# Fitting a nanobody to a GRAM domain-containing protein

A protein surface that mixes greasy side chains, charges and backbone polar groups poses a problem of compromise. A binder gains by covering the nonpolar parts, but any polar group it buries gives up water and needs a new partner. The site considered here, on a GRAM domain-containing protein from the Asgard group, is such a mixture, spread over helices, strands and loops.

Target sequence: MFKKKSKIILEKFPEEDIIKKQVGANCFGQESKGLRQIRGNGVLILTDEELFFEYWVPEREIHIPIKSINAIEKTKWHLKKTKGRPLLKVNYFNDEGEEDSIAWWVNDVQEWVNVLERKILSS

Starting nanobody (VHH) sequence: QVQLQESGGGLVQAGGSLRLSCTASGRTDIIYRVGWFRQAPGKEREFVATVQWKAGNTDYADSVKGRFTISRDNAKNTVYLQMNSLKPEDTAVYYCAAKTSVIGKGEEYFDYWGQGTQVTVSS

Predicted structure:
Amino acid sequence: MFKKKSKIILEKFPEEDIIKKQVGANCFGQESKGLRQIRGNGVLILTDEELFFEYWVPEREIHIPIKSINAIEKTKWHLKKTKGRPLLKVNYFNDEGEEDSIAWWVNDVQEWVNVLERKILSS
Amino acid sequence: QVQLQESGGGLVQAGGSLRLSCTASGRTDIIYRVGWFRQAPGKEREFVATVQWKAGNTDYADSVKGRFTISRDNAKNTVYLQMNSLKPEDTAVYYCAAKTSVIGKGEEYFDYWGQGTQVTVSS
Repeated sequence: MFKKKSKIILEKFPEEDIIKKQVGANCFGQESKGLRQIRGNGVLILTDEELFFEYWVPEREIHIPIKSINAIEKTKWHLKKTKGRPLLKVNYFNDEGEEDSIAWWVNDVQEWVNVLERKILSS
Repeated sequence: QVQLQESGGGLVQAGGSLRLSCTASGRTDIIYRVGWFRQAPGKEREFVATVQWKAGNTDYADSVKGRFTISRDNAKNTVYLQMNSLKPEDTAVYYCAAKTSVIGKGEEYFDYWGQGTQVTVSS
């Protein structure tokens, strides 16, 4: 359904810069934006500089610099929502220096955790 | 194989200041975050402050924000806790702890602990 949007999103990054990606990642929202958020599908991309997510609809980008990440967690719930499976949760400091968090359903949470940990520790 | 040694504890009057030090030795290259925790008599150990070893990002418990400042001197492998405007409620044994993983936020994720240093704040 969103093959064209996903292709456009992926083309924002040179292929050699993409460490890991998932088309169809389901974002549970950012804690700072409150509980009225609706889960949304999009593309999750990890590069040397950032963890990037873009919703298919609306076309909204979320940029999390690797250096801003405080902690990673596996959790079943985020913002009172669940899919009954572990979510990838990232705690980070936003542009204003305030702590925020975001979570996604992804196909293999542990694989994402492992790759993110290696990138964060090497930065 | 990280060793931590706290120093700087002591007796101080309310309203006073004290600076705690935590010196790391051994495999300091694997440290991700260093944190301060405290335990008052008859209470559970609680988080005070944390700093990312390389990047320098800090976080504080609400009860100490504005009064305590955590900092680091990586040339000396040392983390400091500057405690200002001390209150009798700050009386506790203060522990330095280190974690080598980005996983989790709670104290159970800190693998290396110092022996603790007593801070006593008199009325």

All structures and binding effects come from modelling, and none has been measured. Residues are numbered sequentially along each chain, without an antibody numbering scheme. Each mutant is built on and compared with the working design, the best so far. At first this is the starting nanobody, which has no reliably predicted binding mode.

## Mutant 1: G104F

The G104F mutant underperforms the starting nanobody in silico. The substitution puts a bulky aromatic ring into CDR3 and removes the backbone freedom of glycine. Neither version settles into a dependable position on the target, so there are no contacts to explain the difference. Gly104 stays.

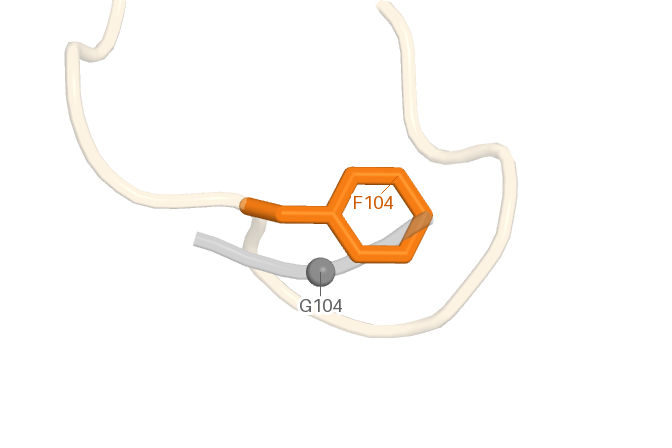
G104F, with the old binder laid onto the new pose and no target residue near enough to draw; close-ups show old side chains in gray, new ones in orange and target residues in blue. Throughout, dashed lines are the polar contacts of just the one model drawn; the description keeps to bonds found in a majority of the models.

## Mutant 2: Q52L, N57F and K105L

Together, Q52L, N57F and K105L are predicted to stabilize the complex, and a defined binding mode appears. In CDR2, Leu52 rests against the target's Phe93, while Phe57 meets both Phe93 and Ser68. In CDR3, Leu105 lies over the target's Ala71 and Asn91.

Three polar side chains have become nonpolar, which plausibly makes it easier to cover an aromatic ring and the face of a strand. No single substitution can take the credit, and all three enter the working design.

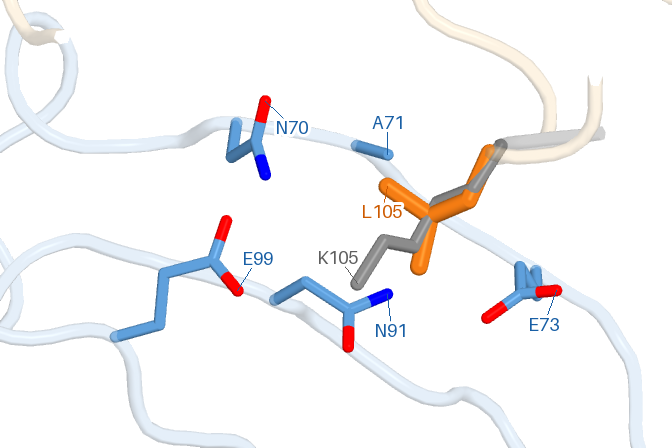
K105L beside target residues Asn70, Ala71, Glu73, Asn91 and Glu99.

## Mutant 3: S101N and V102W

Combining S101N with V102W in CDR3 is predicted to be severely damaging, and the mutant has no trustworthy pose. In the working design, Ser101 hydrogen-bonds to the target's Glu117. Val102 nestles among the target's Ala71, Ile72, Glu117 and Ile120, and its backbone hydrogen-bonds to that of Ile72.

Tryptophan may be too large for this niche between strand and helix, and asparagine may misplace the polar contact. Either could be responsible, and both are discarded.

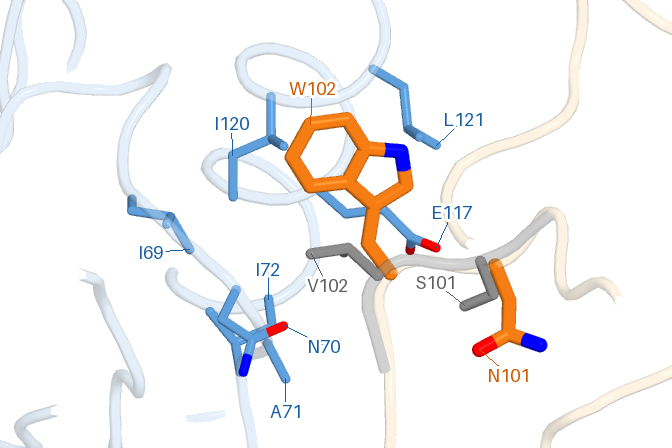
V102W and S101N, laid onto the earlier design's pose, near target residues including Ala71, Ile72, Glu117 and Ile120.

## Mutant 4: S101P

S101P on its own is predicted to destabilize the complex greatly, again leaving no clear binding mode. Proline has neither a hydroxyl nor a backbone NH to offer the target's Glu117, and its ring restricts the loop just before Val102. A small hydrogen-bond donor therefore seems to suit this position, though the lost bond cannot be separated from altered loop shape. Ser101 is retained.

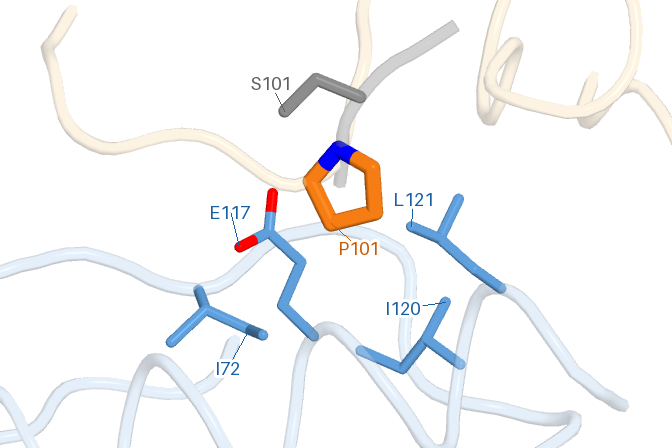
S101P with the target's Ile72, Glu117, Ile120 and Leu121.

## Mutant 5: T58M

The CDR2 substitution T58M is predicted to be tolerated, with no real gain or loss. Threonine only grazes the target's Phe93, and methionine does the same. Extra nonpolar length apparently finds nothing more to cover, so the working design keeps Thr58.

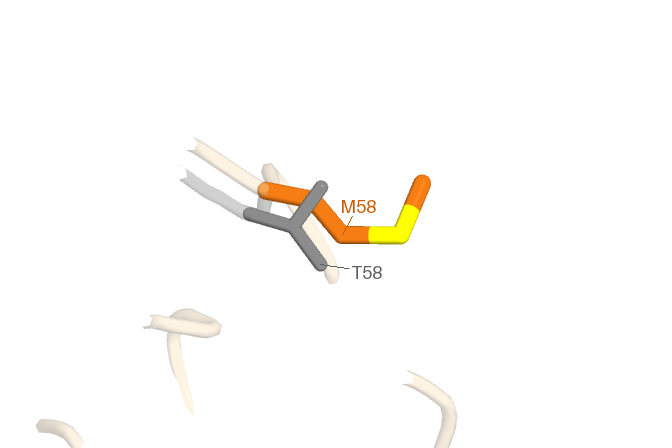
T58M, with no target residue close enough to be drawn.

## Mutant 6: Y32K, L105F and E107A

The mutant carrying Y32K, L105F and E107A underperforms by a wide margin in silico and cannot be placed reliably. Tyr32 in CDR1 had been doing two jobs, hydrogen-bonding to the backbone of the target's Ile69 and leaning on Ile120 and Leu121. Lysine is a poor substitute for a broad ring against such nonpolar residues.

In CDR3, phenylalanine may crowd the place Leu105 held over the target's Ala71 and Asn91, whereas Glu107 had no lasting contact to lose. The cause remains unresolved, and none of the three is kept.

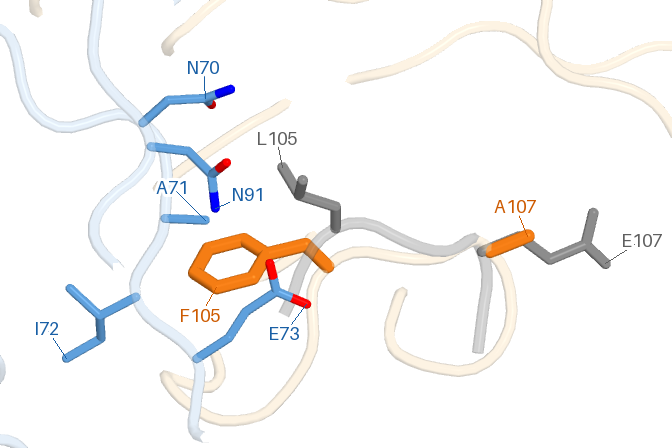
L105F and E107A, laid onto the earlier design's pose, with target residues Asn70 to Glu73 and Asn91.

## Mutant 7: A55R

A55R in CDR2 is predicted to be advantageous. Where alanine only brushed the target's Lys67, arginine lies along it and hydrogen-bonds to the backbone of Lys67 and Ile69. Placing arginine beside lysine might look unfavorable, but its long side chain can plausibly deliver the charged tip to backbone carbonyls.

Other contacts shift too. The binder's Arg33 gains a hydrogen bond to the backbone of the target's Asn70, and the Val102 backbone gains one to Glu117, while Leu52 leaves Phe93. Arg55 joins the working design.

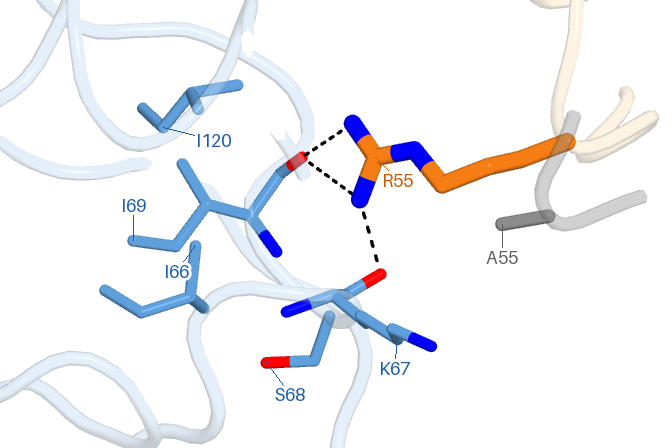
A55R alongside the target's Ile66, Lys67, Ser68, Ile69 and Ile120.

## Mutant 8: T100I

With T100I in CDR3, the nanobody underperforms in silico. Thr100 makes glancing contact with the target's Leu121, but the more hydrophobic isoleucine holds no steady contact at all. The binder's Ile103 also loses touch with the target's Ile72, which suggests that position 100 helps shape the loop. Thr100 remains.

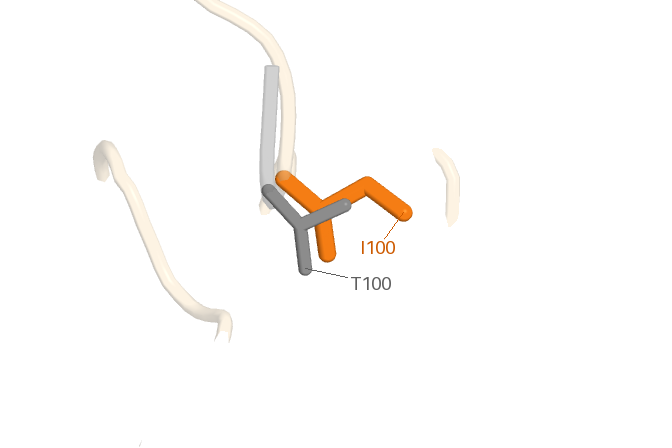
T100I, where no target residue lies within drawing range.

## Mutant 9: D59T

The D59T mutant outperforms the working design in silico. Asp59 in CDR2 sits close to the target's Glu99, bringing two negative charges together. Threonine is neutral, and it both touches Glu99 and hydrogen-bonds to it. Relief of repulsion is a likely source of the gain, perhaps helped by the new contacts. Thr59 is carried forward.

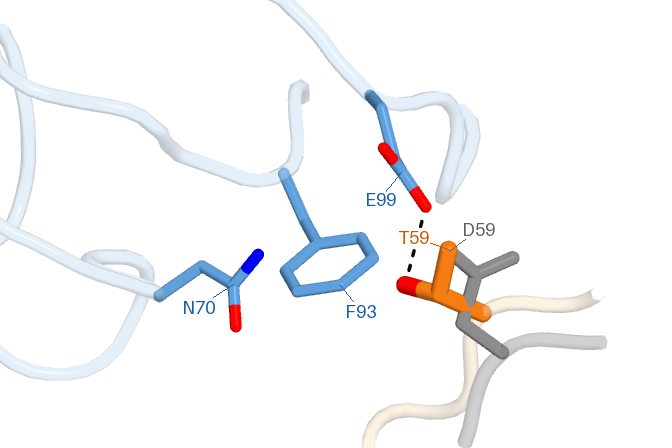
D59T near the target's Asn70, Phe93 and Glu99.

## Mutant 10: Y32S, R33Y and F57T

A large destabilization is predicted for Y32S, R33Y and F57T together, and the binding mode becomes uncertain. In the working design, Tyr32 hydrogen-bonds to the backbone of the target's Ile69 and Asn70 and covers Ile120 and Leu121. Arg33 bonds to both the backbone and side chain of Asn70, and Phe57 contacts Ser68 and Phe93.

Serine and threonine have much less reach than the rings they replace, and tyrosine lacks arginine's multiple hydrogen-bond donors. Both mutants that replace Tyr32 fare badly, but neither isolates it. The working design is unchanged.

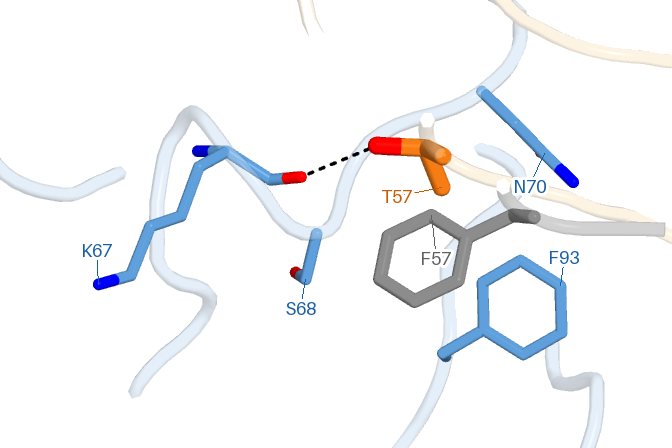
F57T with target residues Lys67, Ser68, Asn70 and Phe93.

## Mutant 11: K99Q and I103V

The CDR3 pair K99Q and I103V is predicted to stabilize the complex. Neither lysine nor glutamine at binder position 99 contacts the target consistently. Ile103 presses against the target's Glu117, whereas the smaller valine lightly touches Ile72, Val113 and Glu117. Meanwhile, the binder's Thr59 gains contact with Phe93 and loses its hydrogen bond to the target's Glu99.

Valine may sit more comfortably between strand and helix, but these contacts do not clearly explain the gain. Both substitutions are adopted.

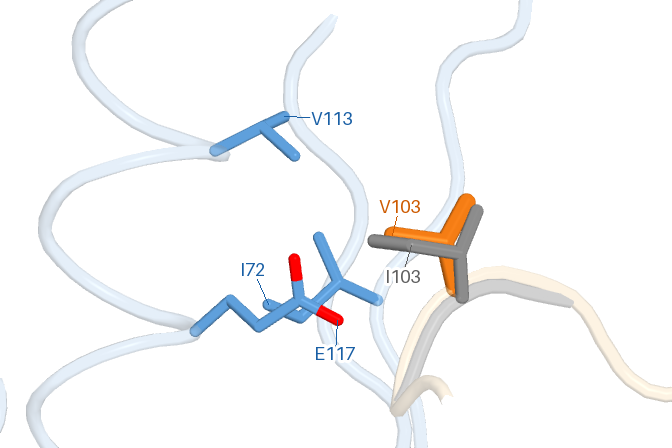
I103V beside the target's Ile72, Val113 and Glu117.

## Mutant 12: F57N and L105K

Restoring two starting residues with F57N and L105K is predicted to be roughly neutral. Asn57 still meets the target's Phe93, and Lys105 still lies over Ala71 and Asn91, presumably using its hydrocarbon stem. Thr59 trades its Phe93 contact for the hydrogen bond to the target's Glu99, and Arg55 loses a bond to the backbone of Ile66.

These two positions apparently need not be nonpolar in the present background, although opposing effects could be cancelling. With no gain, Phe57 and Leu105 stay.

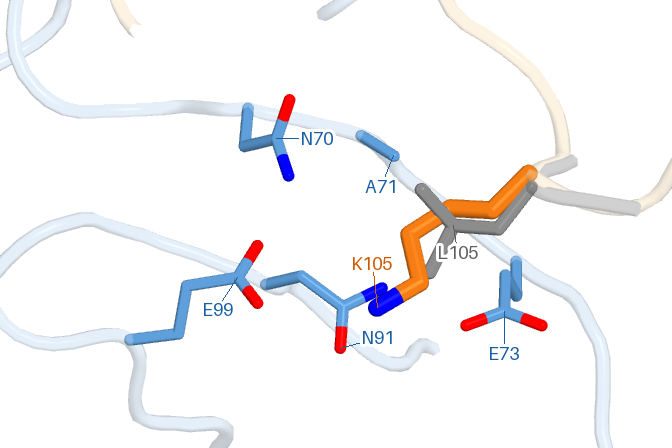
L105K among target residues Asn70, Ala71, Glu73, Asn91 and Glu99.

## Mutant 13: K54I

K54I performs on a par with the working design in silico. Neither side chain at this CDR2 position engages the target steadily, which may be why exchanging a charge for a nonpolar group matters so little. The substitution is not adopted.

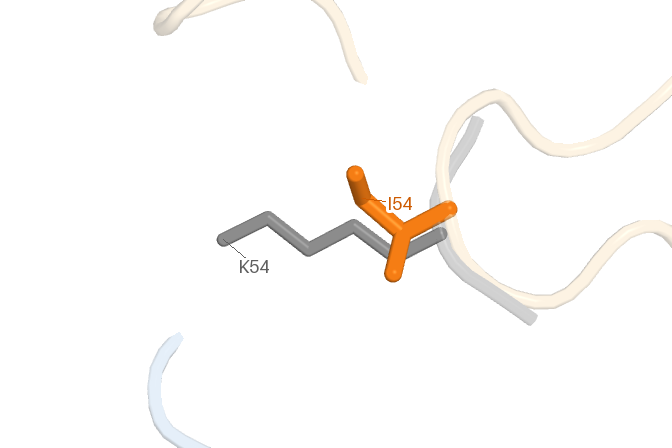
K54I, with no target residue near enough to appear.

## Mutant 14: V103P and L105A

V103P with L105A is predicted to be highly damaging, and no convincing pose survives. Val103 had been in light contact with the target's Ile72, Val113 and Glu117, and proline may distort the loop next to Val102. Alanine lacks the length with which either leucine or lysine at position 105 covers the target's Ala71 and Asn91. The two effects cannot be told apart, and both substitutions are dropped.

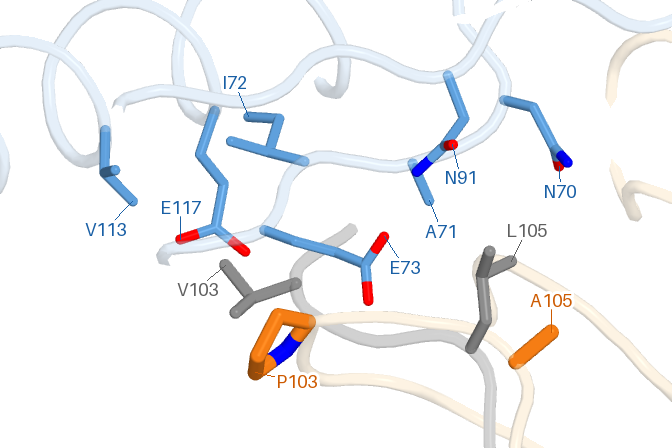
V103P and L105A, laid onto the earlier design's pose, near target residues including Ala71, Ile72, Asn91, Val113 and Glu117.

## Mutant 15: W53F and K54I

When W53F accompanies K54I, the mutant outperforms the working design in silico. Position 53 has no steady target contact with either ring, but Ile54 now lies against the target's Ile120 and Leu121, a good nonpolar match. Leu52 gains contact with the target's Asn70, and Arg55 hydrogen-bonds to the backbone and side chain of Ser123. Tyr32 gives up Ile120 and its bonds to the Ile69 and Asn70 backbone.

Since K54I alone makes little difference, the predicted gain depends on W53F, either by itself or in partnership. The smaller ring may let CDR2 shift so that Ile54 reaches the helix. Both are carried forward.

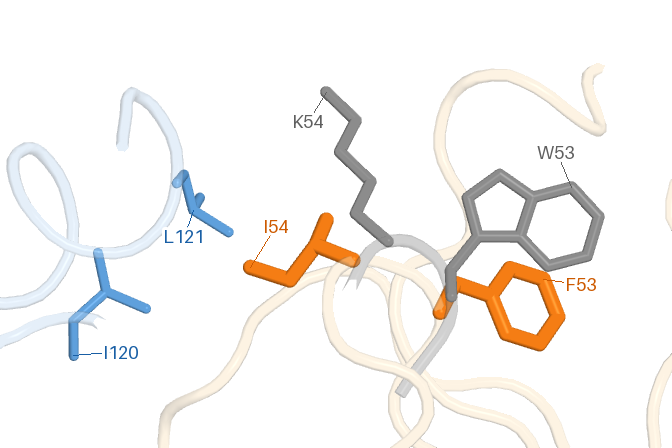
K54I and W53F with the target's Ile120 and Leu121.

## Mutant 16: T58M

In this background, T58M is again predicted to be tolerated without benefit. Both threonine and methionine merely skim the target's Phe93, so position 58 still appears peripheral. Thr58 stays.

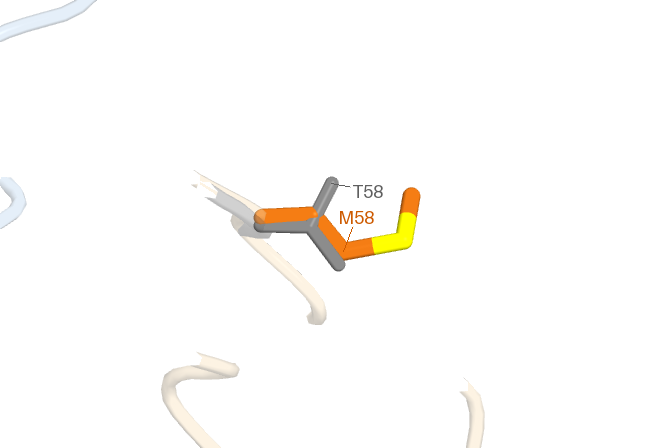
T58M, shown without target residues because none is close enough.

## What this target wants from a binder

The best design overall is mutant 15, which carries Q52L, W53F, K54I, A55R, N57F, D59T, K99Q, I103V and K105L. It far outperforms the starting nanobody in silico, and its interface is predicted with confidence.

Final sequence: QVQLQESGGGLVQAGGSLRLSCTASGRTDIIYRVGWFRQAPGKEREFVATVLFIRGFTTYADSVKGRFTISRDNAKNTVYLQMNSLKPEDTAVYYCAAQTSVVGLGEEYFDYWGQGTQVTVSS

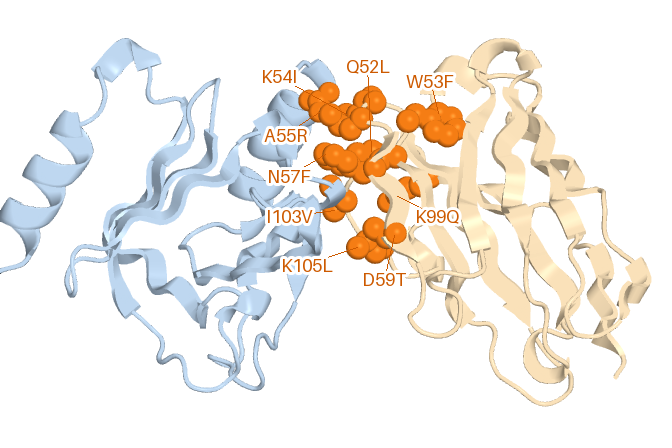
The whole final complex, with the target in pale blue, the binder in pale orange and side chains that differ from the start as orange spheres.

The predictions favor a CDR3 that pairs with a target strand while covering the neighboring helix. The binder's Val102 and Gly104 make backbone hydrogen bonds with the target's Ile72. Val102 also contacts Glu117, Ile120 and Leu121, and Val103 contacts Ile72, Val113 and Glu117. Compact side chains suit this stretch, preceded by Thr100 and Ser101. Position 105 accepts leucine or lysine over the target's Ala71.

From the other loops, the models favor nonpolar cover for the target's helix, with Ile54 on Ile120 and Leu121 and Tyr32 on Leu121, alongside phenylalanine at binder position 53. Long hydrogen-bond donors serve the polar groups: Arg33 reaches the target's Asn70, and Arg55 reaches the Lys67 backbone and Ser123. Leu52 touches Asn70, and Phe57 spans Lys67 to Asn70 and Phe93, although asparagine appears tolerable at position 57. Beside the target's Glu99, neutral Thr59 is preferred.

The predictions argue against a negative charge at binder position 59, proline at 101, isoleucine at 100 and phenylalanine at 104. Tryptophan at 102, proline at 103, alanine or phenylalanine at 105 and replacements of Tyr32 or Arg33 also call for caution, though they appear only in combinations. Added hydrophobicity is favored mainly where the side chain can actually reach a matching surface.